# Mutating a minibinder against a TetR-type helix-turn-helix protein

A tyrosine, able both to pack through its ring and to hydrogen bond through its hydroxyl, was the most distinctive residue of the site. It belonged to the target, an HTH tetR-type domain-containing protein, whose partner was a helical minibinder of 64 residues. All structures described here, and all gains, losses and ties, were computed rather than measured.

Target sequence: MSKKRETLLIVAEKLFYEHGFHAIGLKQIITEADIAIMTLYNHFASKDELIVEVLKRREQQYMEYLHRFLTDDREAILLNLAKGHAQRLMDIQSRGCMFLRAKEEFAGDPTHPVVQTVNRHKENVMKFIEQLDSSLTSQQILQFSLLLEGSTALAETEDTATVCAQLIDMTEKLFVRAA

Starting binder: SDDDLDNDELIRILEKLLKKIDDGSPATKLIKRLYELAKSTDDEEKKRKYLIKGIEIKIETEDN

Predicted complex (target, then binder):
């Protein structure tokens, strides 16, 4: 990956997350990145394409956190996913889910590439969980997803360490001790 | 600014941009005209000016 492409993605992610997607123009991004306009368009054909690639990069990073604590212990899959999710919340300054914020800004067009990218991301996370443990029902996957989404939202307004402790405790009570 | 892109690379950038835009707007038509002028001129300095101007129009319309 080009170092300049990576710098553009990092700067754009920060600006979009802090200020919103419509509020931030490409000129502001290239000025902060100290990268020429031609280099921007060499890598991204449009602002929408840049947004999509920012979200895909963010998804890849999130999936790395989800993998971090996985072990061969199949009884601990959801607990270890929750630990990875919690570690991400502790490592970043959560302002809520960037994917849902993007979908909200583009929601007027359900076929918009940004909206489609967000929907695919949510499906990818649920599919990943299902592939790790095929014994999970759709209800259990949705219940666990509620915990992941709720903890992301609450980490913005509540003490993050407390939110993470509750995520872990609820995951244990719902999925590990149910037997 | 880090501008190490040659005229062939700038042409490819504009071709990619124009392939993905087809809104019929005056700005898109002007970008197309600048692209065509760049392709038809033998003067490398003029070619570069046309290409850069096309890209500048693209970002101005995209941010507005």
């Amino acid at each position: 990956m080009s170092k300049k492409r990576e710098t553009l993605l990092i700067v754009a992610e920060k600006l979009f997350y802090e200020h919103g997607f419509h509020a931030i123009g490409l000129k502001q991004i290239i000025t902060e990145a100290d990268i020429a306009i031609m280099t921007l368009y060499n890598h991204f054909a449009s602002k929408d394409e840049l947004i999509v690639e920012v979200l895909k990069r963010r998804e890849q990073q999130y999936m790395e956190y989800l993998h971090r604590f996985l072990t061969d212990d199949r009884e601990a899959i959801l607990l270890n996913l929750a630990k990875g999710h919690a570690q991400r919340l502790m490592d970043i300054q959560s302002r809520g889910c960037m994917f849902l914020r993007a979908k909200e800004e583009f929601a007027g067009d359900p076929t918009h590439p940004v909206v489609q990218t967000v929907n695919r991301h949510k499906e990818n996370v649920m599919k990943f969980i299902e592939q790790l443990d095929s014994s999970l029902t759709s209800q259990q996957i949705l219940q666990f997803s509620l915990l992941l989404e709720g903890s992301t939202a609450l980490a913005e307004t509540e003490d993050t360490a407390t939110v993470c402790a509750q995520l872990i405790d609820m995951t244990e009570k719902l999925f590990v001790r149910a037997a | 600014s880090d501008d190490d892109l040659d005229n062939d690379e700038l042409i490819r950038i504009l071709e990619k941009l124009l392939k993905k835009i087809d809104d019929g707007s005056p700005a898109t038509k002007l970008i197309k005209r600048l692209y065509e002028l760049a392709k038809s001129t033998d003067d490398e300095e003029k070619k570069r000016k046309y290409l850069i101007k096309g890209i500048e129009i693209k970002i101005e319309t995209e941010d507005n």

Binder helices 1 and 3 and the N-terminal loop faced the target. Each candidate mutated the working design, meaning the best binder so far, and was compared with it.

## L17M+E62D

Binder Leu17, in helix 1, rested against target Tyr41 and Ala45. Binder Glu62, in helix 3, touched target Leu26, Ser46 and Lys47, hydrogen bonding to Tyr41 and the Lys47 backbone. The candidate was predicted to bind far less strongly than the working design. No reliable complex emerged. The shorter aspartate may have failed to reach glutamate's partners, although Met17 could also have been responsible.

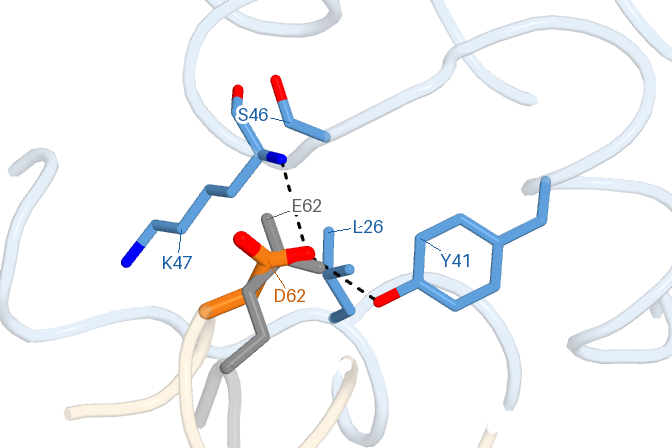
E62D beside target Leu26, Tyr41, Ser46 and Lys47, with the old side chain gray, the new one orange and target residues blue. These views use one predicted model apiece and draw its polar contacts as dashes; a bond that most other predictions lack is treated as absent in the text.

## D63F

Binder Asp63, in helix 3, lay against target Gly25, Leu26 and Lys27 and hydrogen bonded to the Leu26 and Lys27 backbone. Carrying D63F, the binder was expected to attach far less firmly, and its placement was uncertain. A small carboxylate can accept hydrogen bonds from backbone amides, so a bulky, nonpolar ring probably removed an anchor.

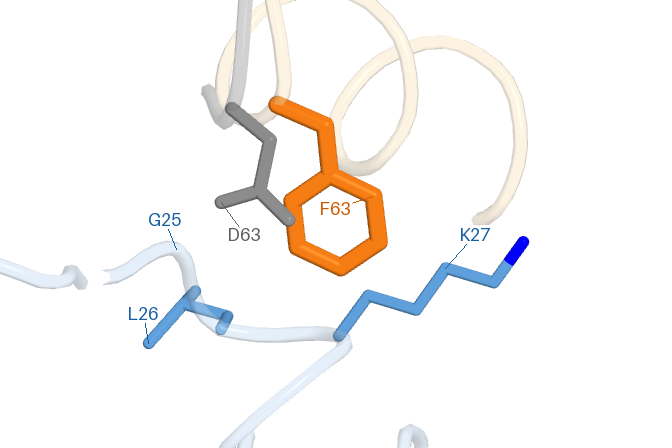
D63F beside target Gly25, Leu26 and Lys27.

## K20W+D63E

Binder Lys20, in helix 1, touched target Ala45 and formed a salt bridge with target Glu49, while binder Asp63 held the target backbone. In silico, the pair looked like a severe downgrade, with no dependable binding mode. Glutamate kept the charge but may have been too long, and tryptophan could not form the salt bridge. Their effects were not separated.

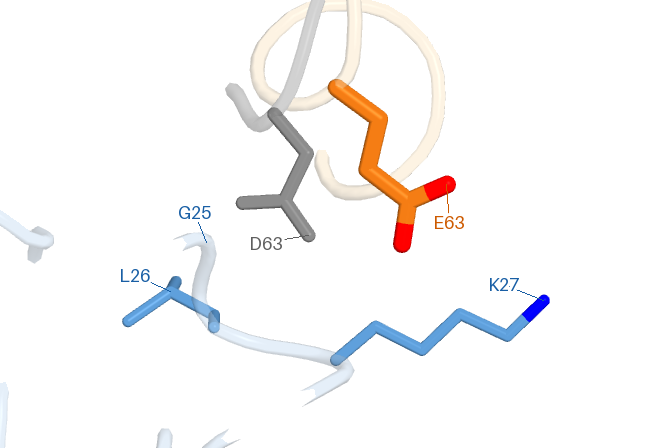
D63E beside target Gly25, Leu26 and Lys27.

## K16R

Binder Lys16, in helix 1, hydrogen bonded to the backbone of target Tyr41 and Asn42 and touched Ala45. Under K16R, predicted binding was essentially unaffected. Arginine retained the hydrogen bonds without the Ala45 contact, suggesting that either long, positive donor could serve. The working design kept lysine.

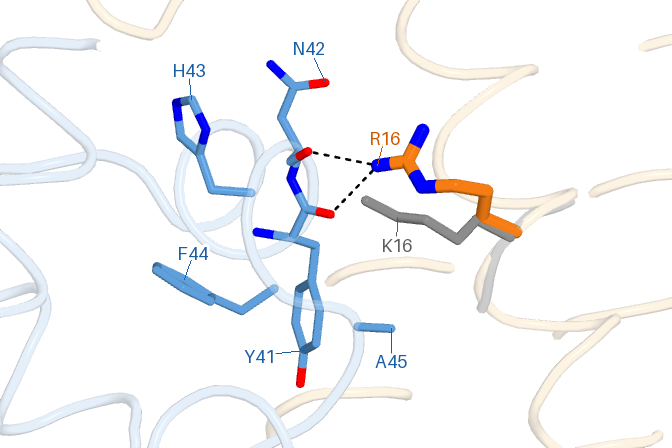
K16R beside target Tyr41, Asn42 and Ala45.

## I59Y

Binder Ile59, in helix 3, sat among target Leu26, Lys27, Ile37 and Tyr41. Placed in the working design, I59Y shifted predicted binding unfavorably. Tyrosine lost the Leu26 contact. Binder Ile52 gained target Met38, but binder Ile55 lost target Ile37, and the salt bridges of binder Asp2 and Lys20 disappeared. The rigid ring probably fitted poorly and displaced its neighbors.

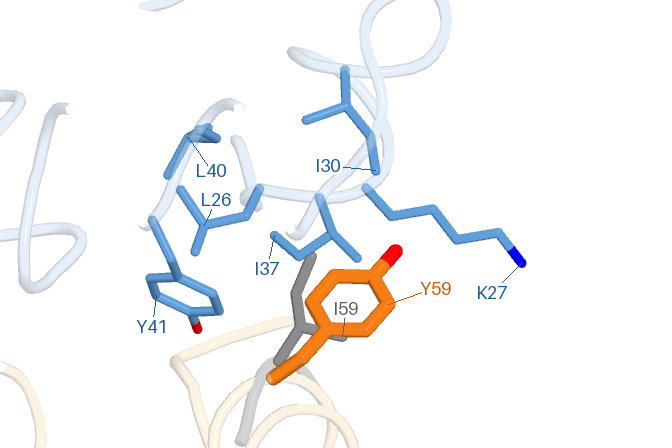
I59Y among target Leu26, Lys27, Ile37 and Tyr41.

## K58I+E62D

Binder Lys58, in helix 3, leaned on target Tyr41, to which binder Glu62 hydrogen bonded. Modeling suggested that the pair greatly loosened binding, and it yielded no trustworthy arrangement. The recurrence of E62D cast suspicion on the shortened acid, without clearing Ile58.

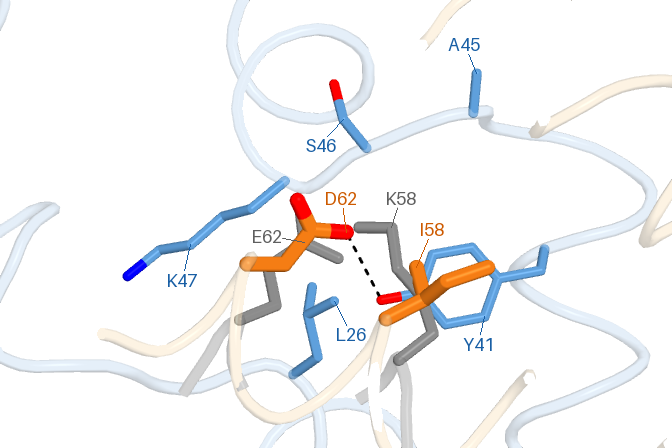
K58I+E62D near target Leu26, Tyr41, Ser46 and Lys47.

## K58T+I59M

Binder Lys58 and Ile59 both touched target Tyr41, with Ile59 also meeting target Leu26, Lys27 and Ile37. The candidate was predicted to bind more strongly and became the working design.

Both positions kept their partners, while Met59 additionally reached target Ile30 and made a backbone hydrogen bond to Tyr41. Its flexible, unbranched chain plausibly filled this nonpolar patch better, although the pair alone could not establish that. Elsewhere, binder Asp3, Leu5 and Ile52 gained contacts with target Thr39, Asn42 and Met38, respectively. Binder Asp2 released target Lys4, and binder Lys16 lost its bond to target Asn42.

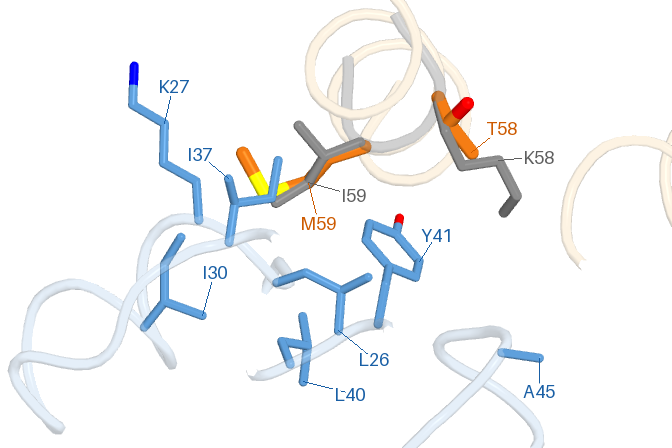
K58T+I59M among target Leu26, Lys27, Ile30, Ile37 and Tyr41.

## M59I

This mutation returned binder Met59, which reached target Ile30, to isoleucine while keeping Thr58. Carrying it, the binder was expected to attach less firmly. The Ile30 contact and the backbone bond to target Tyr41 vanished, as did binder Asp3's bond to target Thr39, although binder Glu60 formed a salt bridge with target Lys27. The reversal isolated a benefit of methionine, probably its reach, and Met59 stayed.

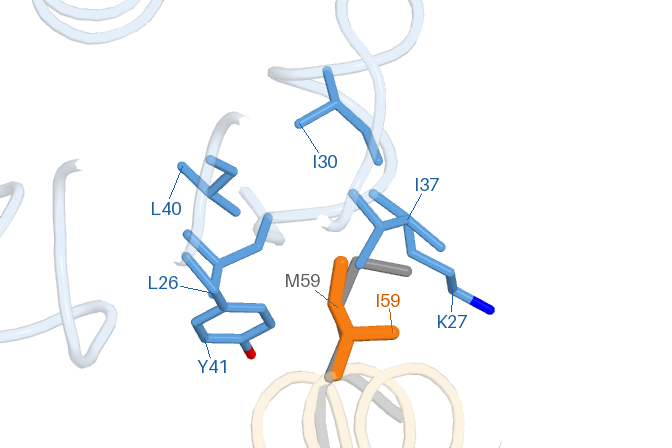
M59I among target Leu26, Ile30, Ile37 and Tyr41.

## L17F

Binder Leu17 lay against target Tyr41 and Ala45. Checked computationally, L17F looked like a major downgrade. The binder could not be placed with confidence, so no contacts explained the loss. The space may have been too tight for a ring.

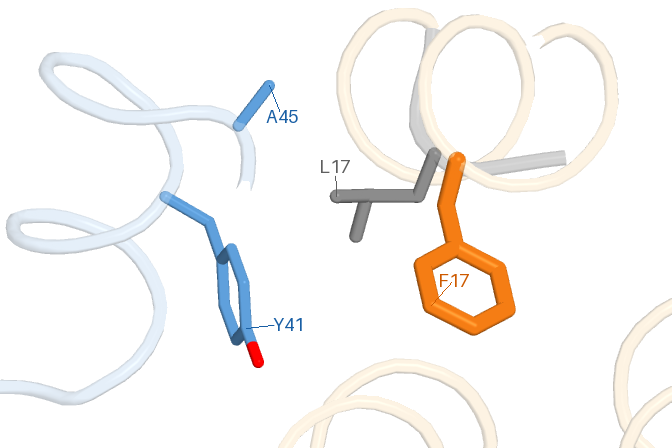
L17F laid onto the earlier design's pose, beside target Tyr41 and Ala45.

## L17V+M59E

Binder Leu17 and Met59 both met target Tyr41, and Met59 extended into the adjoining nonpolar patch. Under these mutations, predicted binding was far worse, with no credible complex. Burying a charge among the target's leucine and isoleucines was probably costly, and the shorter valine may also have left a gap.

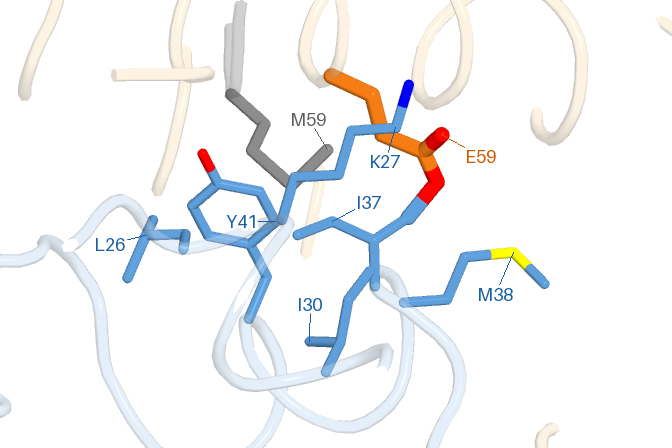
M59E among target Leu26, Ile30, Ile37 and Tyr41.

## E56W+D63W

In helix 3, binder Glu56 touched target Ile37, and binder Asp63 bonded to the backbone of target Leu26 and Lys27. Introducing the tryptophans shifted computed binding sharply for the worse and left the docking unresolved. As with D63F, loss of the carboxylate was a likely cause; the share of Trp56 remained unknown.

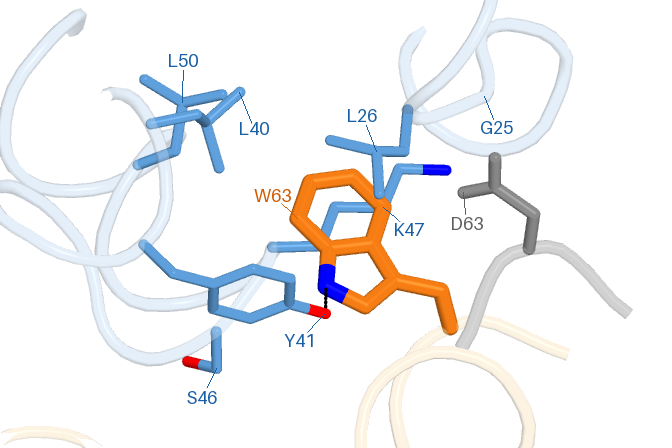
D63W near target Gly25, Leu26, Tyr41 and Lys47.

## E62Q

Binder Glu62 touched target Leu26 and Ser46 and hydrogen bonded to Tyr41 and the Lys47 backbone. The modeled complex suggested that E62Q loosened binding. Glutamine kept the Tyr41 bond but exchanged the backbone of target Lys47 for that of Ala45. Since its length was similar, the site apparently preferred a charged acceptor to a neutral amide.

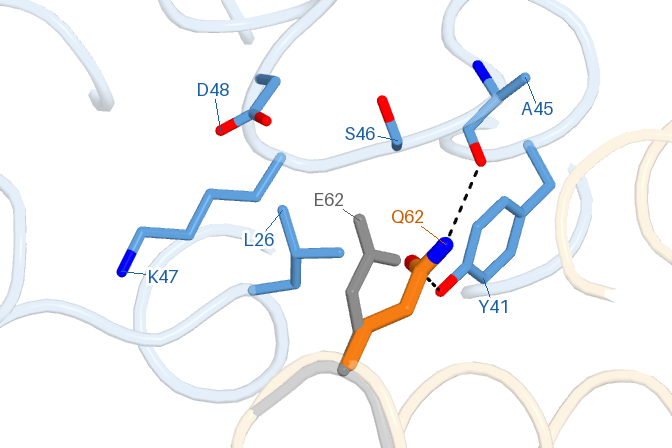
E62Q beside target Tyr41, Ala45, Ser46 and Lys47.

## I55F

Binder Ile55, in helix 3, contacted target Ile37 and Tyr41. The candidate was predicted to bind more strongly than the working design and replaced it. Phenylalanine kept those partners and added target Met38, although binder Asp3 lost its bond to target Thr39. The broad ring probably covered this nonpolar surface more fully.

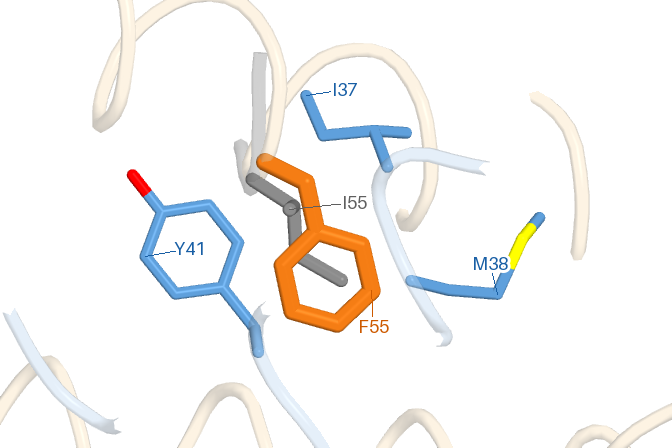
I55F against target Ile37, Met38 and Tyr41.

## M59E+E62D

Binder Met59 still occupied the nonpolar patch, while binder Glu62 now touched target Ser46 and Lys47 and bonded to the latter's backbone. With both mutations, the binder was expected to attach far less firmly. No convincing complex formed. A buried charge and a shortened acid could each have contributed, but neither was ever tested alone.

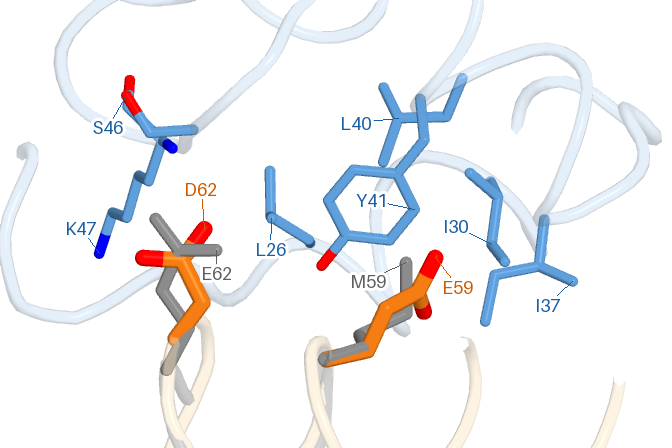
M59E+E62D laid onto the earlier design's pose, near target Leu26, Ile30, Tyr41 and Lys47.

## M59Q

Binder Met59 nestled among target Leu26, Lys27, Ile30, Ile37 and Tyr41. In silico, M59Q looked like a steep downgrade, leaving the binder's position in doubt. Glutamine resembles methionine in length and flexibility, so reach was apparently insufficient without nonpolar character.

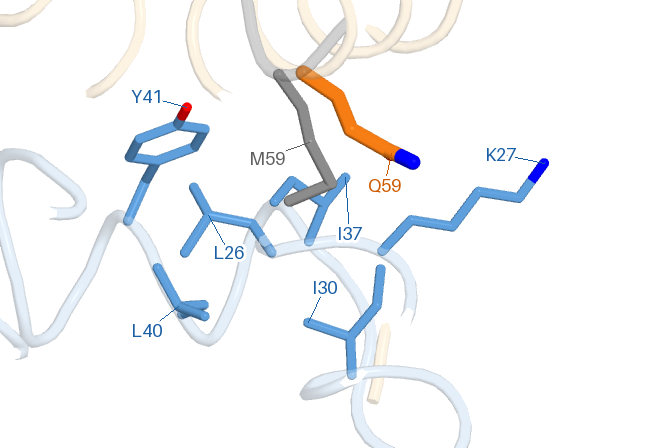
M59Q among target Leu26, Lys27, Ile30, Ile37 and Tyr41.

## L5D+K20M

Binder Leu5, in the N-terminal loop, touched target Met38 and Asn42, and binder Lys20 touched target Ala45. Under this pair, predicted binding was far worse. Asp5 made no lasting target contact, whereas Met20 still met Ala45. Lost packing at the loop was therefore the likelier cause, though it was not isolated.

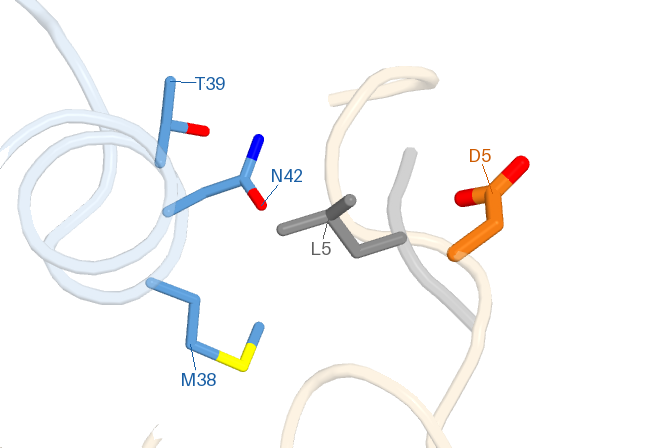
L5D near target Met38, Thr39 and Asn42.

## I55F+K58T+I59M

The best design overall carried these three mutations and was predicted to bind far better than the start, with a confidently modeled interface.

Final binder: SDDDLDNDELIRILEKLLKKIDDGSPATKLIKRLYELAKSTDDEEKKRKYLIKGFEITMETEDN

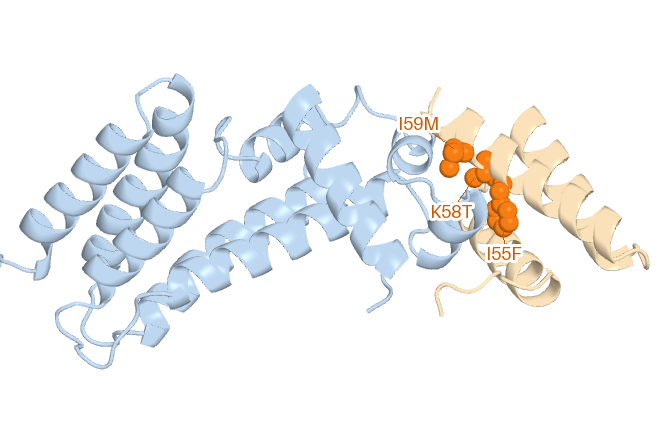
The whole final complex, with the target pale blue, the binder pale orange and side chains that differ from the start as orange spheres.

## What the target wanted from a binder

The predictions favored nonpolar packing around target Tyr41, bordered by acids that bonded to the target backbone. On the binder, this meant phenylalanine at position 55, across target Ile37 and Met38, and flexible methionine at 59, reaching target Ile30. Binder Glu62 held the target backbone at Lys47, and binder Asp63 held it at Leu26 and Lys27. Leucine remained the preferred residue at binder position 17 and, less certainly, at 5. Position 16 accepted lysine or arginine, and Thr58 was carried along without a demonstrated benefit of its own.

The predictions disfavored phenylalanine at binder positions 17 and 63, tyrosine or glutamine at 59, and a neutral amide at 62. Paired mutations also argued, more tentatively, against placing an acid at 5 or 59 and against changing the length of the acids at 62 and 63.